Side-chain requirements of a nanobody against a BolA family protein

A surface that mixes positive charge with hydrophobic groups poses a chemical problem: a binder must cover the oily parts closely without stranding charges away from water. The site studied here, on a BolA family transcriptional regulator from Betaproteobacteria, was of this kind. All structures and effects on binding came from computational prediction, and none was measured.

Target sequence: MEIEVILRQRLVDCLNPTELSIVNESHLHAGHVGAAGGAQHFAIRIVSPQFAGIKRMAQHRLVYAAVADLIPHPIHALRIDAKTP

Starting nanobody: QVQLQESGGGLVQAGGSLRLSCAASGRTDSILLMAWFRQTPGKEREFVAAIDWDDGRTLYADSVKGRLTISRGNAKNTVSLQMNVLKPDDTAVYYCAALVFIDDILAFYWGQGTQVTVSS

A model of the two together, with the target as the first chain:
Amino acid sequence: MEIEVILRQRLVDCLNPTELSIVNESHLHAGHVGAAGGAQHFAIRIVSPQFAGIKRMAQHRLVYAAVADLIPHPIHALRIDAKTP
Amino acid sequence: QVQLQESGGGLVQAGGSLRLSCAASGRTDSILLMAWFRQTPGKEREFVAAIDWDDGRTLYADSVKGRLTISRGNAKNTVSLQMNVLKPDDTAVYYCAALVFIDDILAFYWGQGTQVTVSS
């Protein structure tokens, strides 16, 4: 199962987004020592009612919590654009 | 943008104890959690423990529960790993890590590692 599919399932299940876009950016962000072993980079645009009323850092904590076992591998980094409906 | 410096590694006999420390500098206000990972030659880095920088909740790998304890250090922006009842299997390079959100990117920043060697 591709990592993007797993990532999407986690975000849907945990955050109930009204909009979700996932783009693989791994080819743009090849890293140094910490990226060894095929680490992947994704850009996420996500709109979720769960982001309402909390600060940006807390919104990103919610995204991290949904996918914690996938970071730092296979996912090395996430670019996150989180918004309320 | 975040620099991490580990200390406290060394050689210890099985059953012994060590305390690792890690100090964070730079954009430390962007840290979400701090963690310890470890790595033996030829294997991937393995999660050991994490502490949430906001509410202090901790998480441990099953292999270390009850023997290793992560905590906030006494100095600002520090984390410690108390390692008790050490086993030869705990021999590894231990890396301090900080999960950081900067410029819309969520990623771990890493220290250079400190060697822990447990002899039988």

Both chains were numbered sequentially, without an antibody numbering scheme. On the target, a helix presented Arg56, Met57, His60, Arg61 and Tyr64, a strand ran from Ala77 to Ile80, and a loop carried Ile71, Pro72, His73 and His76. The nanobody's CDR3 loop paired with the strand and reached across to the helix, which CDR1 and CDR2 also touched. Each step altered the template, meaning the best design so far. Below, changed residues always belong to the binder and their contact partners to the target.

The first step combined D52L and L106F. Asp52 in CDR2 had formed a salt bridge with Arg61, while Leu106 in CDR3 packed against Tyr64, Leu78 and Ile80 and hydrogen-bonded to Leu78 through its backbone. The variant was predicted to underperform the template. No reliable pose emerged, so lost charge pairing and crowding by the ring remained only possible causes.

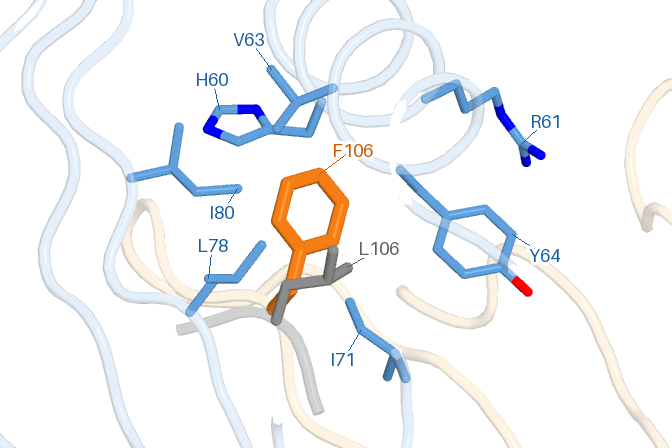
L106F, overlaid on the template's pose near Tyr64, Leu78 and Ile80, with the old side chain gray, the new one orange and target residues blue. Only one of the repeated predictions is pictured each time, with dashes for its possible hydrogen bonds; the description keeps to bonds found in a majority of the models.

Step two made L99Q and D104N in CDR3. Leu99 had rested on Tyr64, and Asp104 had a salt bridge to Arg56 and a backbone hydrogen bond to Ile80. Predicted affinity was far lower. The pose was uncertain, but polar glutamine may have covered the tyrosine ring poorly.

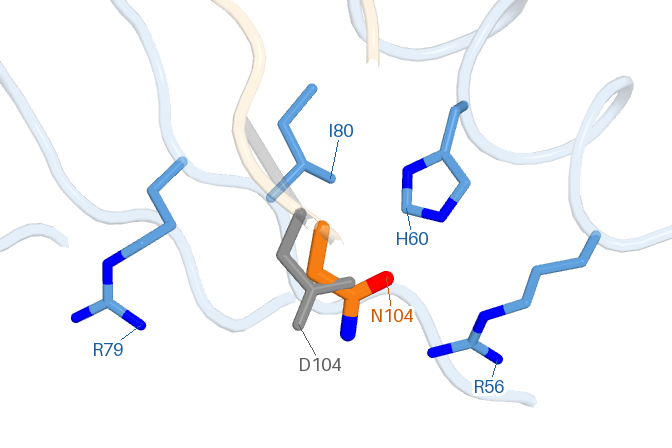
D104N beside target Arg56 and Ile80.

Step three joined L106V, at the leucine lying between helix and strand, with F108W, at a CDR3 phenylalanine that touched Ile71 and Pro72. A loss of affinity was predicted. New contacts could not be assigned; valine was perhaps too short, or tryptophan too broad.

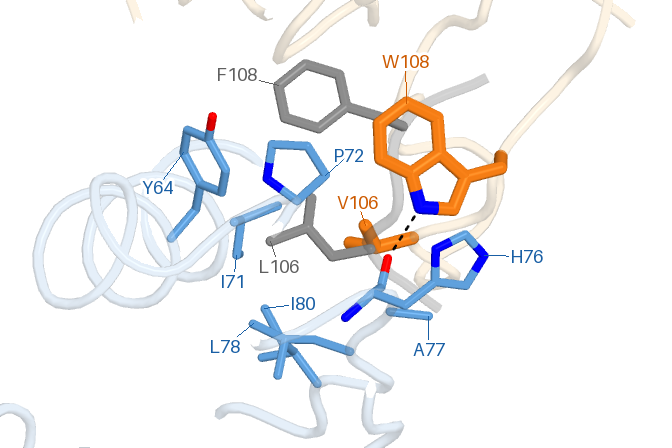
L106V and F108W among target Tyr64, Ile71, Pro72 and Leu78.

In step four, D104I removed the charge facing Arg56, and F108K replaced the ring on Ile71 and Pro72. The pair likely made a far looser binder. It had no dependable pose, although lysine's charge would plausibly suit that nonpolar patch badly.

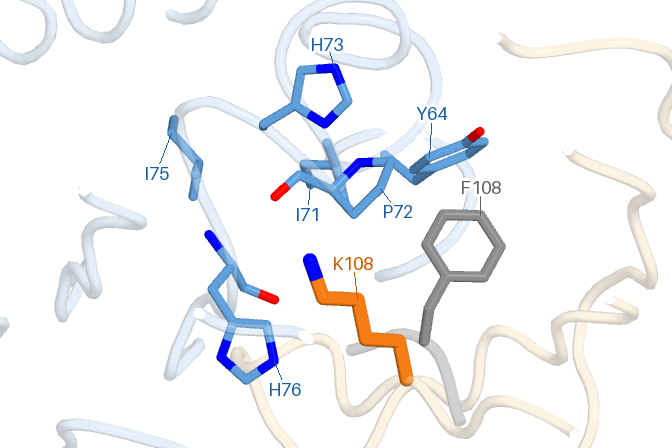
F108K overlaid on the template's pose near target Ile71 and Pro72.

Step five introduced W53E and F101L. Trp53 in CDR2 had no steady partner, and Phe101 in CDR3 lay against Arg56 and His60. There was reason to expect binding of about the same strength, and the template was kept. Glu53 only grazed Arg61, and Leu101 packed against Met57 and His60. The binder's Glu44 met His73, while its Leu106 lost side-chain contact with Leu78. An aromatic ring at 101 thus seemed dispensable.

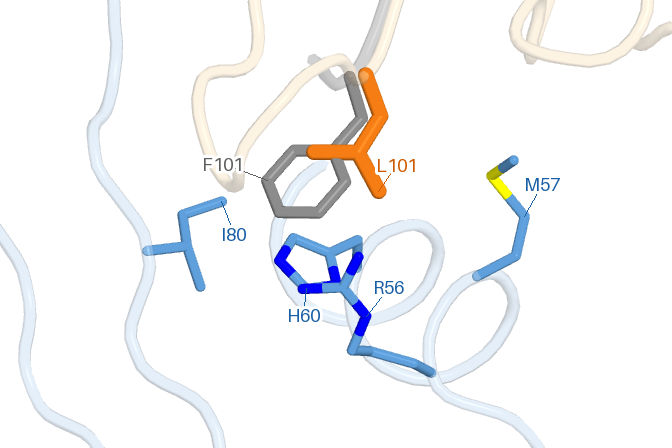
F101L near target Arg56, Met57 and His60.

Step six applied D104G and F108L to the partners of Arg56 and of the Ile71–Pro72 patch, respectively. The design was predicted to fall short of the template. No pose was convincing, but glycine could have loosened the strand pairing, and leucine offered proline no flat face.

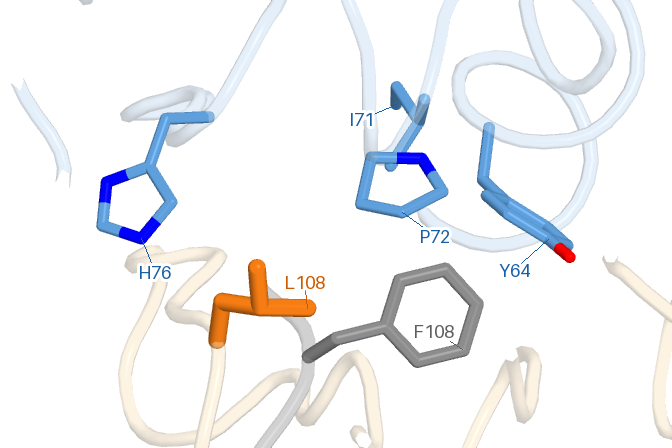
F108L near target Ile71 and Pro72.

In step seven, D52W replaced the aspartate paired with Arg61, and L106M the leucine against Tyr64, Leu78 and Ile80. Computed affinity was lower. Without a trustworthy pose, the cost could not be assigned to either change.

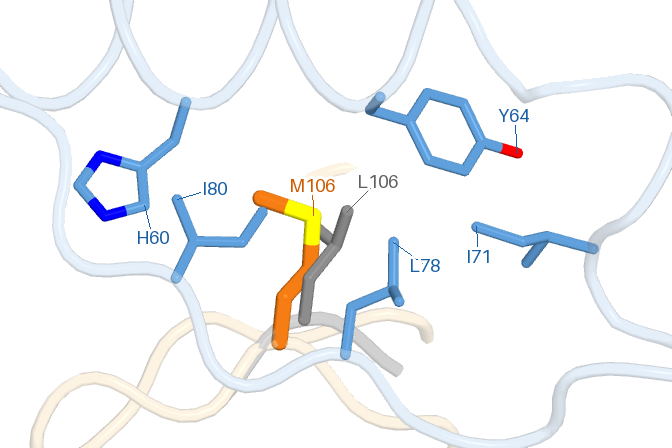
L106M among target Tyr64, Leu78 and Ile80.

Step eight made L32Y and L99Y. Leu32 in CDR1 had packed against Met57 and Arg61, also bonding to the latter through its backbone, and Leu99 had touched Tyr64. The prediction was a loss of affinity. The binder could not be placed confidently; the larger rings may have crowded the helix.

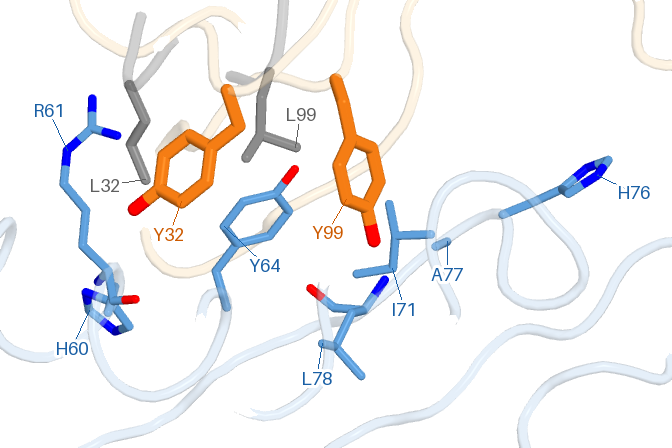
L32Y and L99Y near target Arg61 and Tyr64.

Step nine brought L32Q and L33N to the CDR1 leucines covering Met57, Arg61 and Tyr64. The result was likely a looser binder. Its pose was unresolved, but amides would be expected to shield those surfaces less well than hydrocarbon.

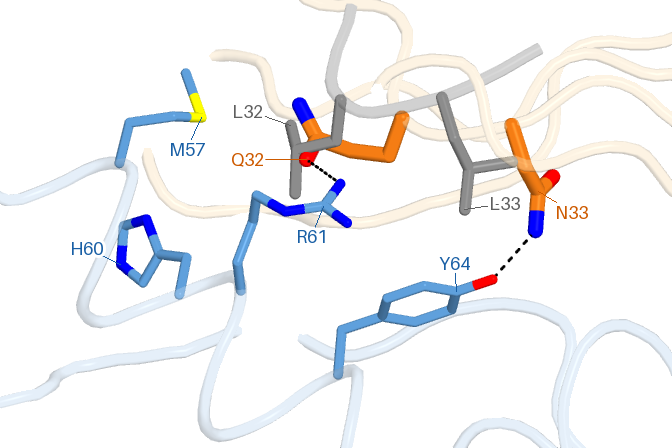
L32Q and L33N facing target Met57, Arg61 and Tyr64.

In step ten, D52V removed the salt bridge to Arg61, and F108D the ring against Ile71 and Pro72. Binding was expected to be much weaker. No firm pose was found, though burying a carboxylate against nonpolar residues would probably be costly.

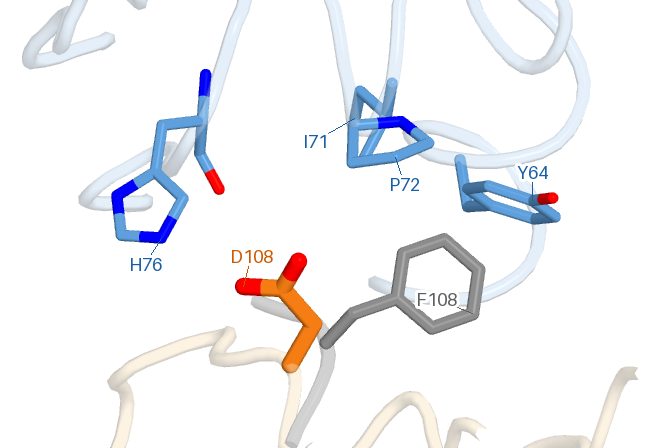
F108D overlaid on the template's pose near target Ile71 and Pro72.

Step eleven paired F101V, at the ring touching Arg56 and His60, with F108Y, at the ring touching Ile71 and Pro72. The variant was predicted to outperform the template by a wide margin, and replaced it. Val101 kept contact with His60, while Tyr108 preserved the loop packing and added a hydrogen bond to Tyr64. That bond offered a plausible explanation, although the smaller residue at 101 could also have contributed.

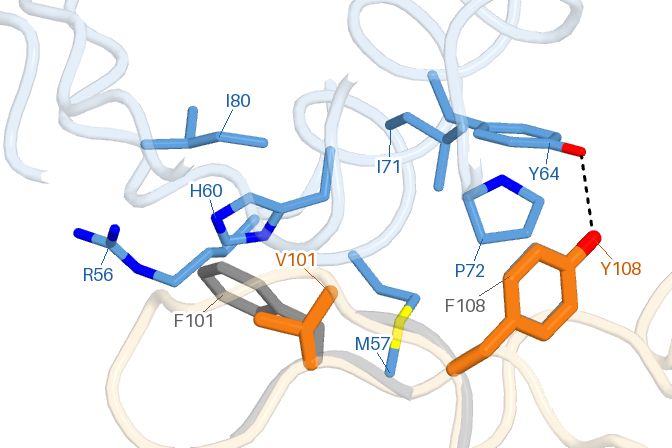
F101V and F108Y with target His60, Tyr64, Ile71 and Pro72.

Step twelve made D52Y and D104N, removing the charges paired with Arg61 and Arg56. Predicted affinity was higher, and both changes were carried forward. Tyr52 packed against Arg61, and Asn104 hydrogen-bonded to Arg56 while retaining the backbone bond to Ile80. The binder's Asp54 and Asp55 now formed salt bridges with Arg61, apparently compensating for Asp52, though its Arg57 also came near that like charge. Its Leu32 lost the backbone bond to Arg61, and its Leu106 the packing on Leu78. In hindsight, L99Q became the likelier culprit in step two.

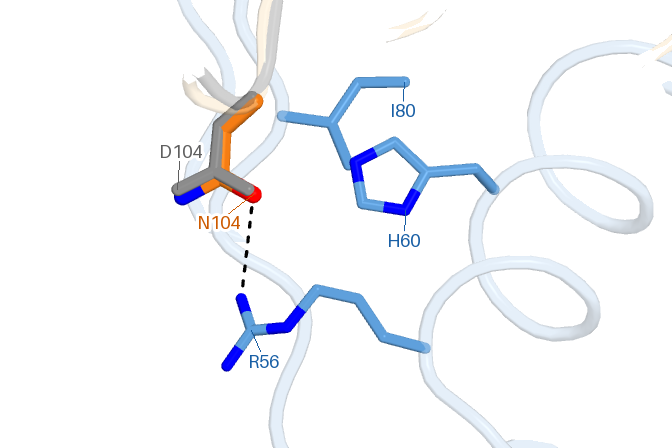
D104N with target Arg56, His60 and Ile80.

Step thirteen combined L99Y and Y108M, at positions that both touched Tyr64, the latter also covering Ile71 and Pro72. A large loss of affinity was predicted. The pose was unreliable, but methionine lacked both ring and hydroxyl, and tyrosine at 99 may again have been too bulky.

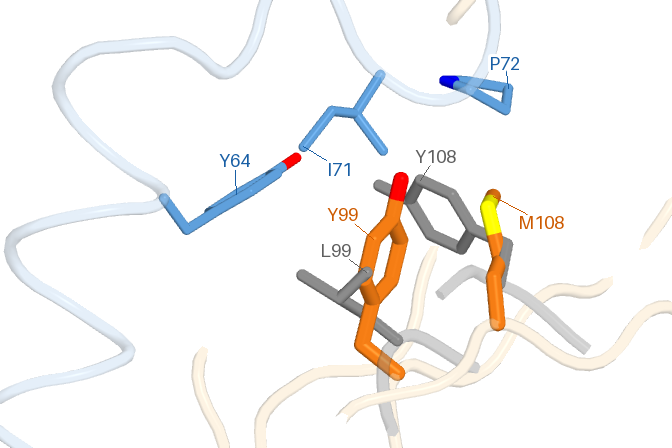
L99Y and Y108M overlaid on the template's pose near target Tyr64, Ile71 and Pro72.

Step fourteen made V101Q and D103W in CDR3. Val101 by then lay against Met57 and His60, whereas Asp103 had no lasting contact. This likely made a much looser binder. No credible pose showed why; polarity at 101 or a disturbed loop shape might have been responsible.

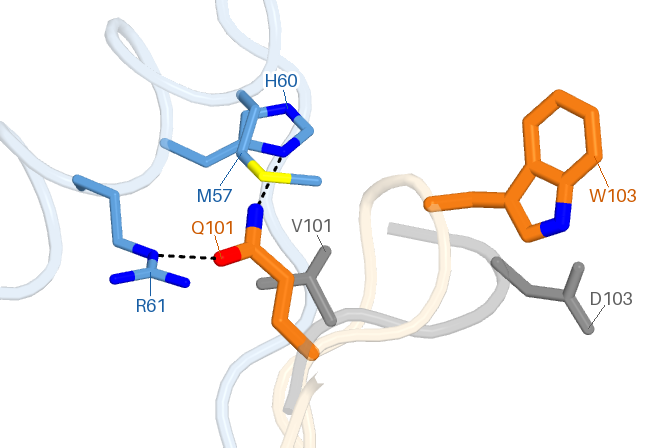
V101Q and D103W near target Met57, His60 and Arg61.

In step fifteen, L32V shortened the residue on Met57 and Arg61, and N104D reverted the one hydrogen-bonded to Arg56. There was reason to expect far weaker binding. Asp104 regained its salt bridge, but Val32 scarcely reached its partners, and the binder's Leu106 lost a contact with Ile71. The restored charge pair apparently could not offset the poorer packing.

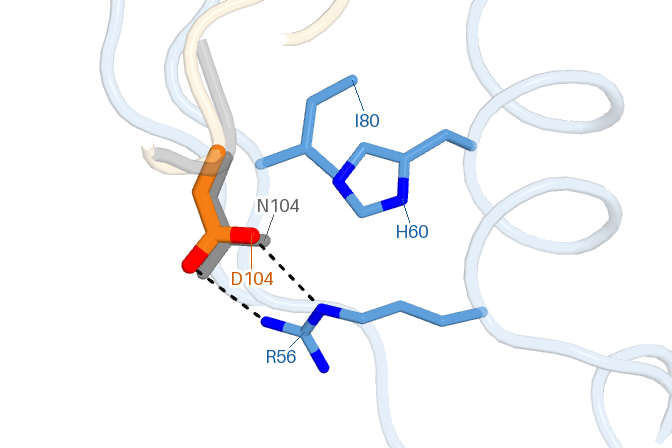
N104D beside target Arg56 and Ile80.

Step sixteen introduced R57E and L106M. The binder's Arg57, in CDR2, had sat close to Arg61, and Leu106 had packed against Tyr64, Ile71 and Ile80. The variant was predicted to surpass the template and took its place. Glu57 formed a salt bridge with Arg61. Met106 touched His60, Tyr64 and Ile80 and kept the backbone bond to Leu78, while the binder's Val101 left Met57. Turning repulsion into attraction probably helped, but methionine, also present in step seven, was never assessed alone.

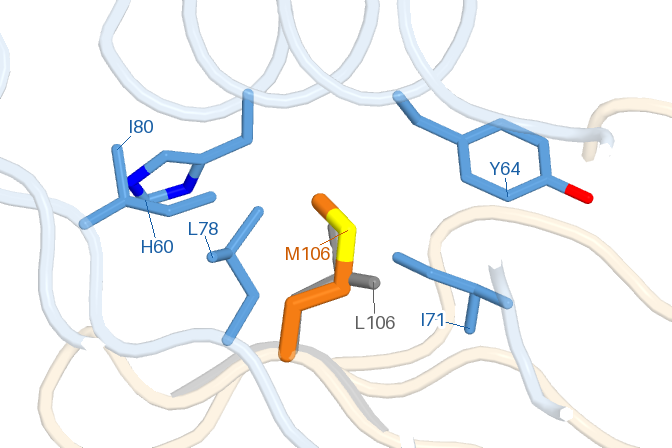
L106M among target His60, Tyr64, Leu78 and Ile80.

Step seventeen made D29M and Y108S. Asp29 in CDR1 had only brushed Met57, while Tyr108 bonded to Tyr64 and covered Ile71 and Pro72. Computed affinity was far lower. Met29 found no steady partner; Ser108 retained Pro72 and hydrogen-bonded to His76. The binder gained packing along the helix, but its framework residues Phe37 and Glu44 lost Pro72 and His73. The new contacts seemingly could not replace the tyrosine's hold on both helix and loop.

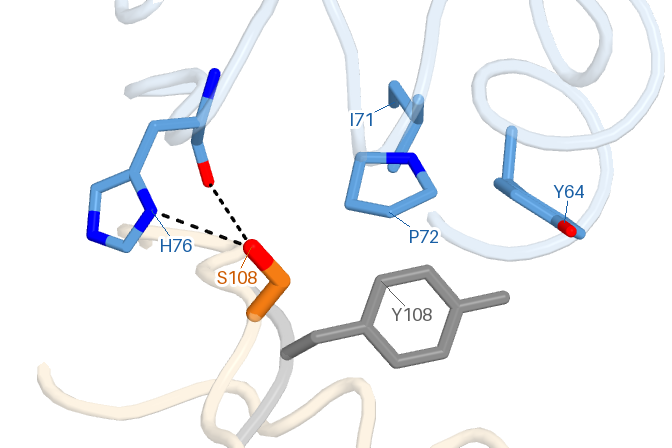
Y108S near target Tyr64, Ile71, Pro72 and His76.

The best design was therefore that of step sixteen, carrying D52Y, R57E, F101V, D104N, L106M and Y108 in place of the original phenylalanine. It had a confidently modelled interface and was predicted to bind far better than the starting nanobody.

Final nanobody: QVQLQESGGGLVQAGGSLRLSCAASGRTDSILLMAWFRQTPGKEREFVAAIYWDDGETLYADSVKGRLTISRGNAKNTVSLQMNVLKPDDTAVYYCAALVVIDNIMAYYWGQGTQVTVSS

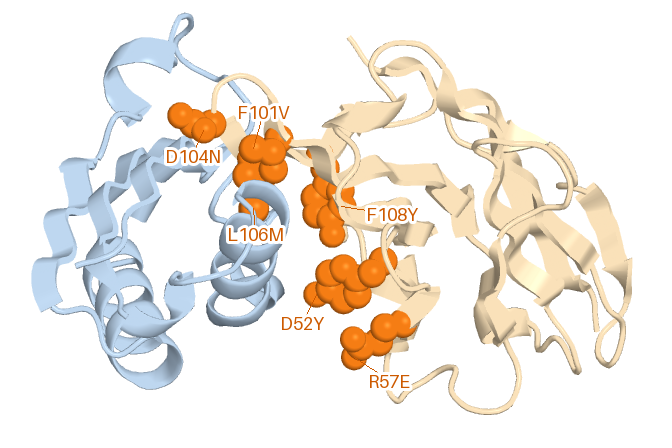
The final complex, with the target pale blue, the binder pale orange and side chains differing from the start as orange spheres.

Because changes came in pairs, the preferences at single positions remained inferences. The predictions favored a hydrophobic core around the target's Tyr64, made of binder leucines at 33 and 99, methionine or leucine at 106, and tyrosine at 108, which hydrogen-bonded to Tyr64 while covering Ile71 and Pro72. The binder's Phe37 and Trp110 also enclosed Pro72, and backbone bonds from 104 and 106 held the target strand, where binder Ile105 and Ala107 packed against Arg79 and Ala77.

Along the helix, the predictions favored leucine at binder position 32, a compact hydrophobic residue at 101 against His60, and tyrosine at 52 with acids at 54, 55 and 57 around Arg61. Neutral asparagine at 104 sufficed for Arg56. They argued against positive charge near Arg61, polar or bulky replacements for the leucines at 32 and 99, polarity at 33 or 101, and charged, small or nonaromatic residues at 108.